Substitutions in an antibody Fv designed against a Neobacillus YokU family protein

Target, a YokU family protein from Neobacillus: MKIECEWCNSINVEQITDSVFWELPDGLRAIEIAKTPTYCCRDCDMIYQSEVIVKEIENHLYLIDCKQIGKVIAFEELMKIQKLLKKNYFDFSS

Starting Fv, with VH and VL each numbered sequentially: VH: EVQLQQSGPELVKPGASVKISCKASGYDLTLSYMNWVKQSHGKSLEWIGNIYARLDKISYNQKFKGKATLTVDKSSTTAYMELRSLTSEDSAVYYCTRIDNKYKQLDYWGQGTTLTVSS VL: DIVMTQSHKFMSTSVGDRVSITCKASQDINKYLAWYQQKPGQSPKLLIYSASKRATGVPDRFTGSGSGTDFTFTISSVQAEDLAVYYCQQMRRSPRTFGGGTKLEIK

Modelled complex:
């Protein structure tokens, strides 16, 4: 399927990387996630992260030890952080 | 915590220019769009435009092209809107407001700057 | 430009009543609609985004519904502090446009 702009439905969308400000799950601090997959719409000029990428980052941050993250981390390095294996691996409901 | 602190009220004469500031704290203002909104007395809110400072992307409502100029000073974490060739129609309260592009909402607003243009 | 129309400029209600404010878009805006509350002397405050999602810290009595062109904002049990003007805004296309506002007066 072609990628459509989530703001205006244009097909004139370029994939780039950009930094995104992200409040950590505890709500106490925020980090910069550098080089995050990002779209730039050439028709409406919006720069945004797709819903898929947002969901992936959100879910990942709930599953890792965020204390080891500094003020800035690259997206690729963030997604390489080992998930906390506190759940039984047969539990797919959470 | 996120805060947007705008410069104080302005009383100016027709034909002059004014530059309204919006200092961001509690986040890196280059990581989101800064929007500007006009609220005329007895009228609704009008979107003026926005600026995404990291990539120097600026969009204007066509109604305000030539009237407003949006800039950001990254070192002072301050956004600016300059209004030129002022008339009484420009008298209003002006707001800066942040958009969180990942959730597509205007989640923090400045306190507003009252501009009065009088002869 | 997408015109956002709030058909009622004023609405009068009593504490405890349910009130609904409507907003109609001149074009399909999907779910990209927000509702703002502006109390006297204050800047606007985001209540609802994506048509139906409450912003952080917004009480449960505030809800939003709709998609496409017809949207509704509801206060399930009005409180005295809900005296405000309520604005809808579309976030789908530039320029981002606001409805004319609905002033809620509390008897």

All structures and binding changes described here are computational predictions, not experimental observations.

1. The first round combines VH Y27L+K102R+K104R with VL R92S. Initially, VH Tyr27 rests on target Phe21, and VH Lys102 hydrogen-bonds to that residue's backbone and touches Trp22. VH Lys104 pairs with target Glu6 and lies against Trp7, while VL Arg92 hydrogen-bonds to target Asn9. Predicted binding is stronger, and this variant becomes the baseline. VH Leu27 still meets target Phe21, VH Arg102 trades the backbone bond for contact with target Val54, and VH Arg104 adds a bond to the target Glu6 backbone. VL Ser92 makes little contact, but VH Ser59 gains a bond to the target Cys44 backbone. The arginines' broader contacts may help, although no substitution is isolated.

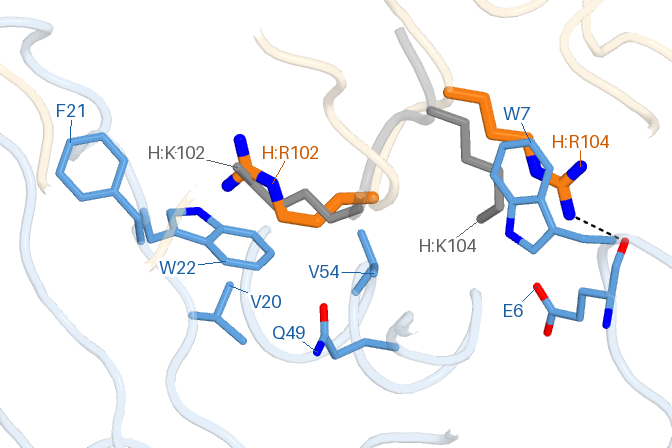
VH K102R+K104R near target Glu6, Trp7, Trp22 and Val54, with old side chains in gray, new ones in orange and target residues in blue. Each close-up shows one of several predicted models, with close polar atoms joined by dashes; only those that persist from model to model count as bonds in the text.

2. VH Y33W replaces a tyrosine that hydrogen-bonds to the target backbone at Asp45 and Ile47 and lies against Met46 and Ile47. Predicted binding is essentially unchanged, so the baseline stays. VH Trp33 keeps only the packing against target Ile47, and the VH Ser59 bond disappears. The larger ring may compensate for the lost hydrogen bonds.

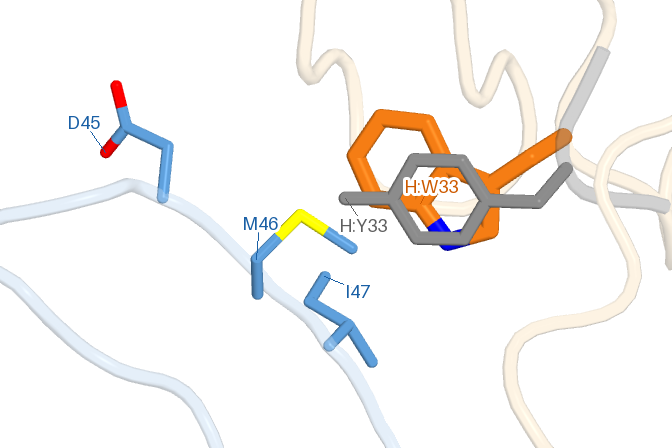
VH Y33W beside target Asp45, Met46 and Ile47.

3. VH K57V+R102G changes a lysine that forms a salt bridge with target Asp45 and touches Ile47, and an arginine that rests on target Trp22 and Val54. The modelled interface deteriorates sharply, and the variant cannot be placed reliably on the target. Removing two long, positive side chains probably sacrifices both packing and attraction to this acidic surface.

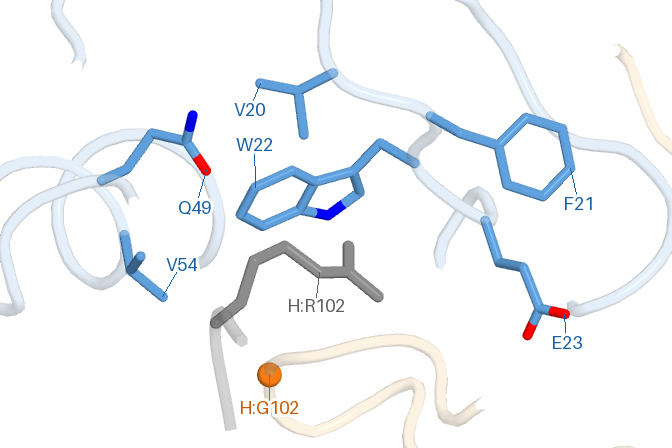
VH R102G laid onto the baseline pose, with target Phe21, Trp22, Glu23 and Val54.

4. The next substitutions are VH R54N+N101Q+R102E+R104N. In the baseline, VH Arg54 and Arg104 form salt bridges with target Asp18 and Glu6, respectively. VH Asn101 meets target Trp7 and the Ile47 backbone, and VH Arg102 covers target Trp22 and Val54. Predicted binding is far weaker, with no dependable pose. Charge is a plausible cause, since three arginines leave and a glutamate arrives opposite an acidic site.

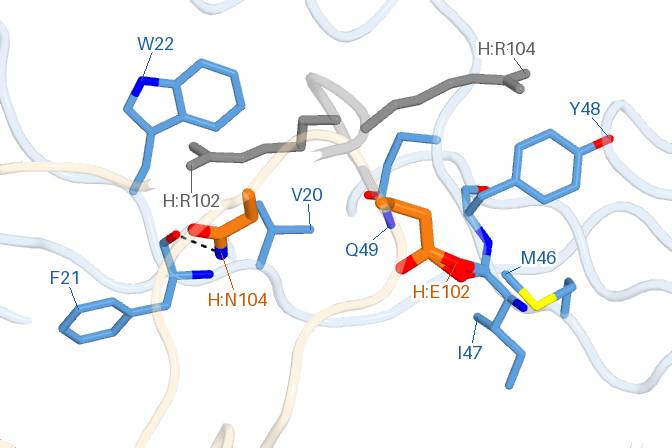
VH R102E+R104N, with target residues including Phe21, Trp22, Met46 and Tyr48.

5. VH R102Q+Y103H alters two CDR-H3 neighbours that both touch target Val54, the arginine also reaching Trp22. The result is weaker predicted binding. VH Gln102 contacts target Val20, Trp22 and Val54 and bonds to the Phe21 backbone, while VH His103 exchanges its packing for a hydrogen bond to target Glu58. VH Asn101 loses touch with target Trp7. The new bonds may not repay the loss of positive charge and tyrosine packing.

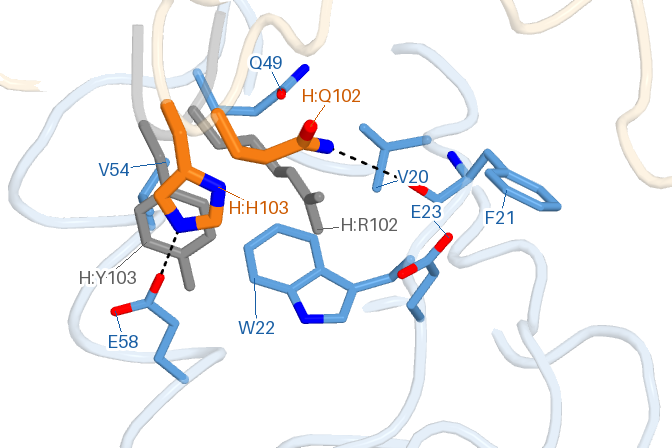
VH R102Q+Y103H near target Phe21, Trp22, Val54 and Glu58.

6. In CDR-H2, VH R54L+K57R replaces the salt-bridge partners of target Asp18 and Asp45, respectively. The modelled interface deteriorates. VH Arg57 preserves the bridge to target Asp45 and the contact with Ile47, but VH Leu54 only grazes target Asp18, and the VH Ser59 bond is lost. The missing charge pair at target Asp18 is a likely cause, though either substitution could contribute.

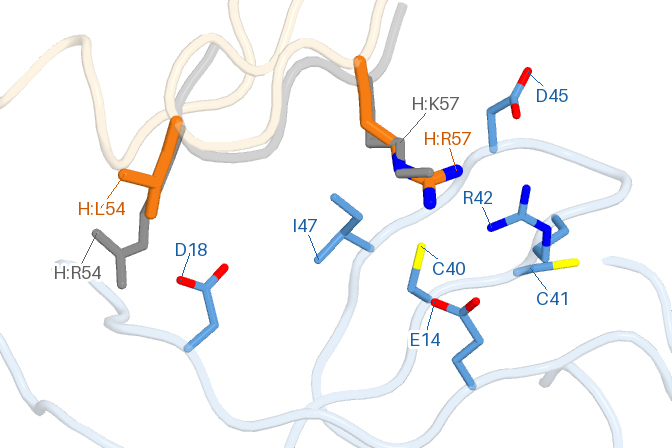
VH R54L+K57R with target Asp18, Asp45 and Ile47.

7. This round tests VH L31V+Y52F+R54I+Y108E. VH Leu31 sits against target Ser19, Phe21 and Glu32, and VH Tyr52 hydrogen-bonds to target Asp18 and the Ser19 backbone. VH Arg54 also pairs with target Asp18, while VH Tyr108 skims target Glu23. Predicted binding is much weaker, and no reliable arrangement emerges. Neither phenylalanine nor isoleucine can offer target Asp18 a polar partner, which may explain part of the loss.

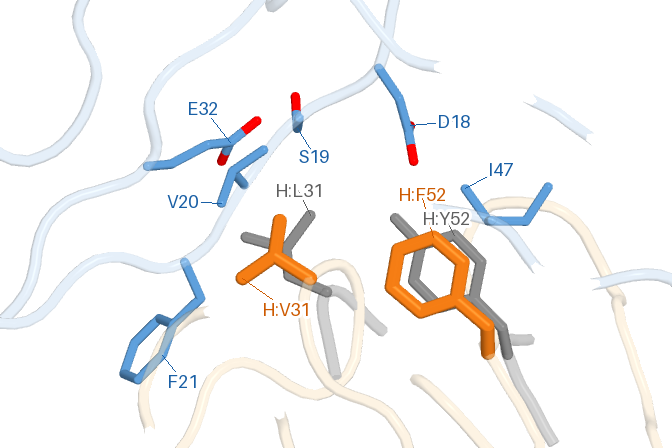
VH L31V+Y52F superimposed on the baseline pose, with target Asp18, Ser19, Phe21 and Glu32.

8. VH R54Q+K57Y+R102K+R104N replaces the residues bridging to target Asp18, Asp45 and Glu6, along with the arginine on target Trp22 and Val54. The modelled interface deteriorates greatly, leaving the pose uncertain. Because lysine is accommodated at VH position 102 in the starting design, the removal of three salt bridges together seems the likelier explanation.

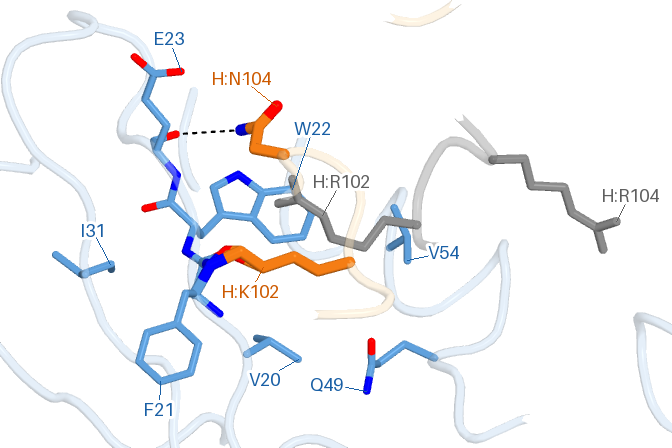
VH R102K+R104N, with target residues including Phe21, Trp22, Glu23 and Val54.

9. VH D28N neutralises an aspartate that lies near the like-charged target Glu32. Predicted binding stays about level, and the substitution is not kept. VH Asn28 makes only glancing contact with target Phe21. Any repulsion from the aspartate appears to cost little.

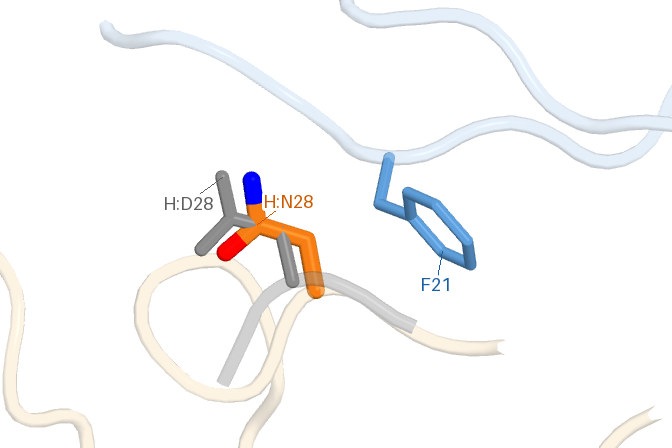
VH D28N beside target Phe21.

10. VH R102F, made alone, exchanges the arginine on target Trp22 and Val54 for an aromatic residue. Predicted binding becomes far weaker, and the new contacts cannot be assigned with confidence. Although those target residues are hydrophobic, the position seems to suit a flexible chain with a polar, preferably positive, tip. Nearby target Glu23 may contribute to that preference.

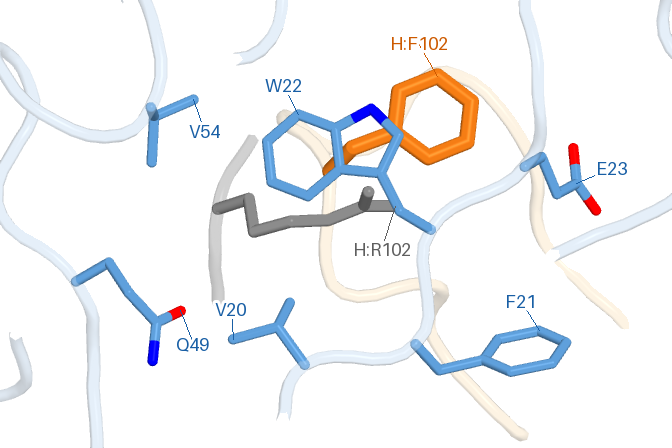
VH R102F laid onto the baseline pose, with target Trp22, Glu23 and Val54.

11. VH G26D+Y33W+Y108A is combined with VL Y32W. VH Gly26 and Tyr108 lightly brush target Phe21 and Glu23, VH Tyr33 engages target Asp45 through Ile47, and VL Tyr32 hydrogen-bonds to target Glu51. Together, the substitutions give weaker predicted binding. VH Trp33 rests on target Asp45 and Ile47, VH Asp26 remains peripheral, and VH Ala108 has no consistent contact. VL Trp32 meets target Trp7 instead of Glu51, and the VH Lys57 salt bridge and VH Ser59 bond disappear. The accumulated loss of polar contacts may be responsible.

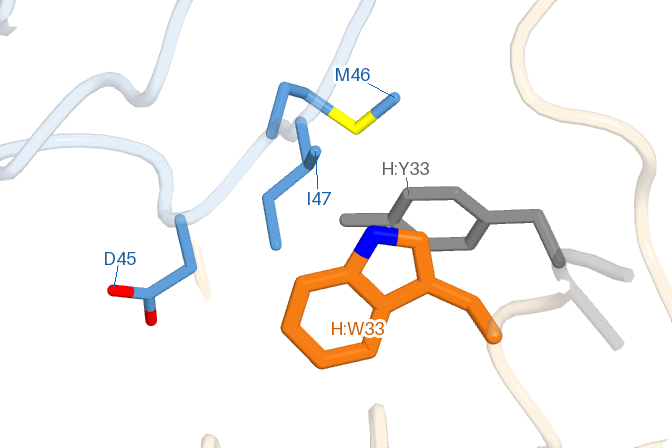
VH Y33W with target Asp45, Met46 and Ile47.

12. VH N50Y+N101H changes one asparagine that scarcely reaches target Met46 and another that touches target Trp7 and bonds to the Ile47 backbone. The modelled interface deteriorates. Two added rings might crowd this region, but the pose is too uncertain for contacts to explain the result.

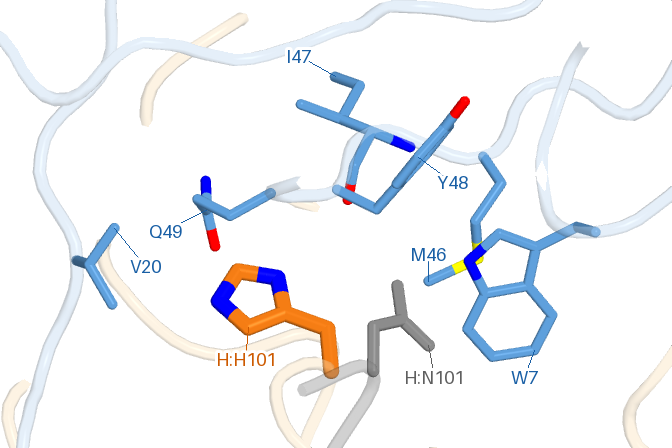
VH N101H near target Trp7, Met46, Ile47 and Tyr48.

13. VL S92N replaces a serine in marginal contact with target Glu6 and Trp7. There is no appreciable change in predicted binding, and the baseline is retained. VL Asn92 is equally peripheral. VH Lys57 loses its salt bridge to target Asp45 in this model, suggesting that this pair is not essential by itself.

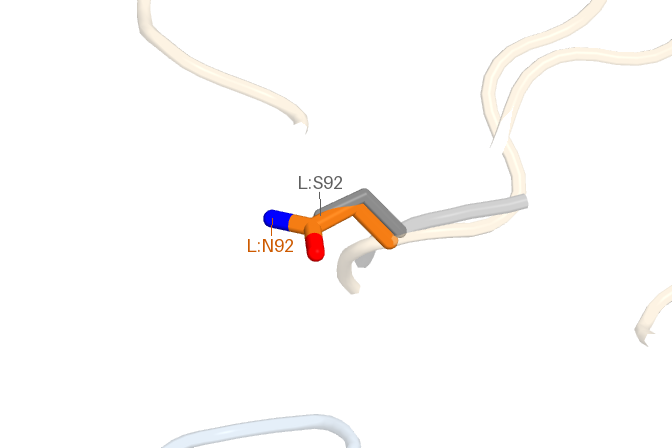
VL S92N, with no target residue close enough to be drawn.

14. The substitutions here are VH Y33D+R54E+R98I+N101I. Beforehand, VH Tyr33 engages target Asp45 through Ile47, VH Arg54 pairs with target Asp18, VH Arg98 grazes target Phe21, and VH Asn101 meets target Trp7 and the Ile47 backbone. Predicted binding is much weaker, and the complex has no well-defined pose. Repulsion between the new carboxylates and the target's aspartates is plausible; the isoleucines cannot be judged separately.

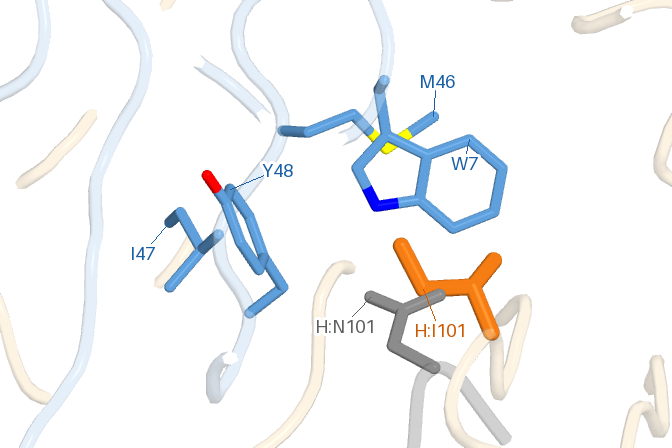
VH N101I with target Trp7, Met46, Ile47 and Tyr48.

15. VH S32N enlarges a CDR-H1 serine that has no persistent target contact. The modelled interface improves, making this variant the new baseline. VH Asn32 lies against target Phe21. Elsewhere, VH Tyr103 gains a hydrogen bond to target Glu58, and VH Leu31 loses contact with target Ser19. The longer side chain probably helps by reaching an aromatic surface that serine does not.

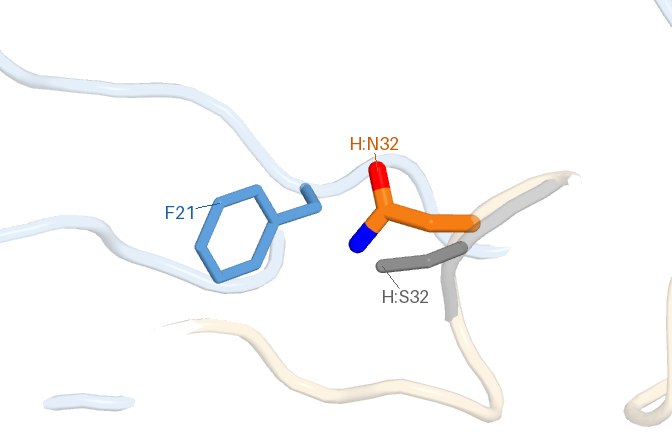
VH S32N beside target Phe21.

16. VH Y33W+N101L replaces two residues that hydrogen-bond to the target Ile47 backbone. The tyrosine also bonds to the target Asp45 backbone and covers Met46 and Ile47, while the asparagine touches target Trp7. Predicted binding is stronger, and both substitutions are kept. VH Trp33 retains the packing and the bond to target Ile47, and VH Leu101 nestles among target Trp7, Met46 and Tyr48. VH Arg104 loses its backbone bond to target Glu6. Filling this hydrophobic patch probably outweighs the lost bonds. The neutral result for VH Y33W in round 2 points toward the leucine, but that baseline differs and the two may act together.

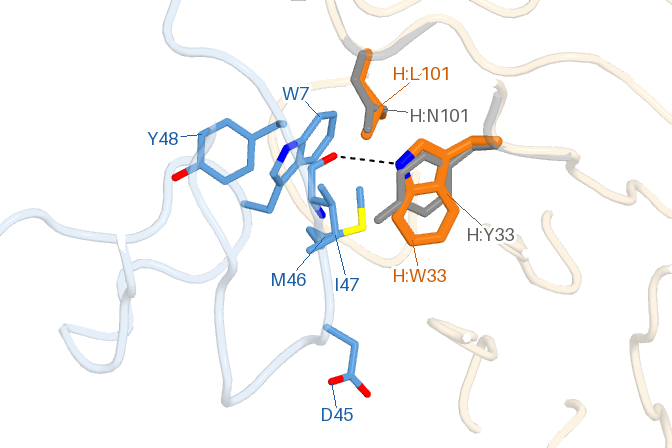
VH Y33W+N101L with target Trp7, Asp45, Met46, Ile47 and Tyr48.

The best design is that of round 16, carrying VH Y27L+S32N+Y33W+N101L+K102R+K104R and VL R92S. Its predicted binding is far stronger than that of the starting Fv, and its interface is modelled with moderate confidence.

Final Fv: VH: EVQLQQSGPELVKPGASVKISCKASGLDLTLNWMNWVKQSHGKSLEWIGNIYARLDKISYNQKFKGKATLTVDKSSTTAYMELRSLTSEDSAVYYCTRIDLRYRQLDYWGQGTTLTVSS VL: DIVMTQSHKFMSTSVGDRVSITCKASQDINKYLAWYQQKPGQSPKLLIYSASKRATGVPDRFTGSGSGTDFTFTISSVQAEDLAVYYCQQMSRSPRTFGGGTKLEIK

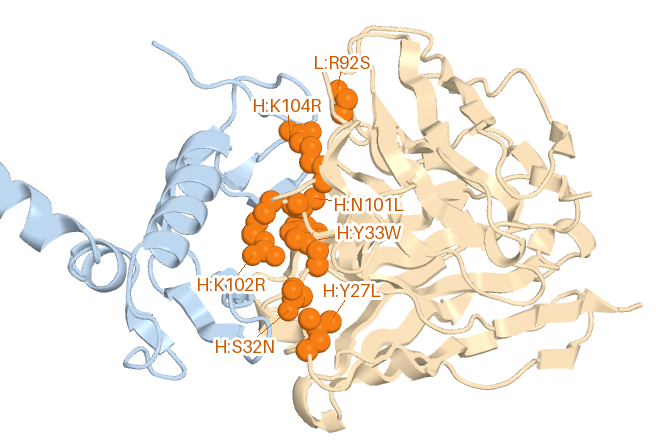
The whole final complex, with the target in pale blue, the Fv in pale orange and side chains that differ from the start as orange spheres.

The predictions favor a binder that covers this target's hydrophobic patches and meets the surrounding acids with positive charge. VH carries most of the interface. An aromatic residue at VH 33 and leucine at VH 101 together cover target Trp7 and Met46 through Tyr48, while VH Leu27, Leu31 and Asn32 gather around target Phe21. VH 102 suits a long, flexible, basic residue: in the final model its arginine lies on target Trp22 and Val54, bonds to the Phe21 backbone and pairs with Glu23.

Around these patches, VH Arg54, Lys57, Arg98 and Arg104 pair with target Asp18, Asp45, Glu23 and Glu6, respectively, and VL Lys31 with target Glu51. Tyrosines at VH 52, VH 103 and VL 32 add hydrogen bonds to target acids. The predictions disfavor phenylalanine at VH 102, removing several basic residues at once, adding acids opposite the target's own, and taking polar partners from target Asp18, although only the first is tested in isolation. VH 28 and VL 92 tolerate the conservative substitutions tried, with no predicted gain.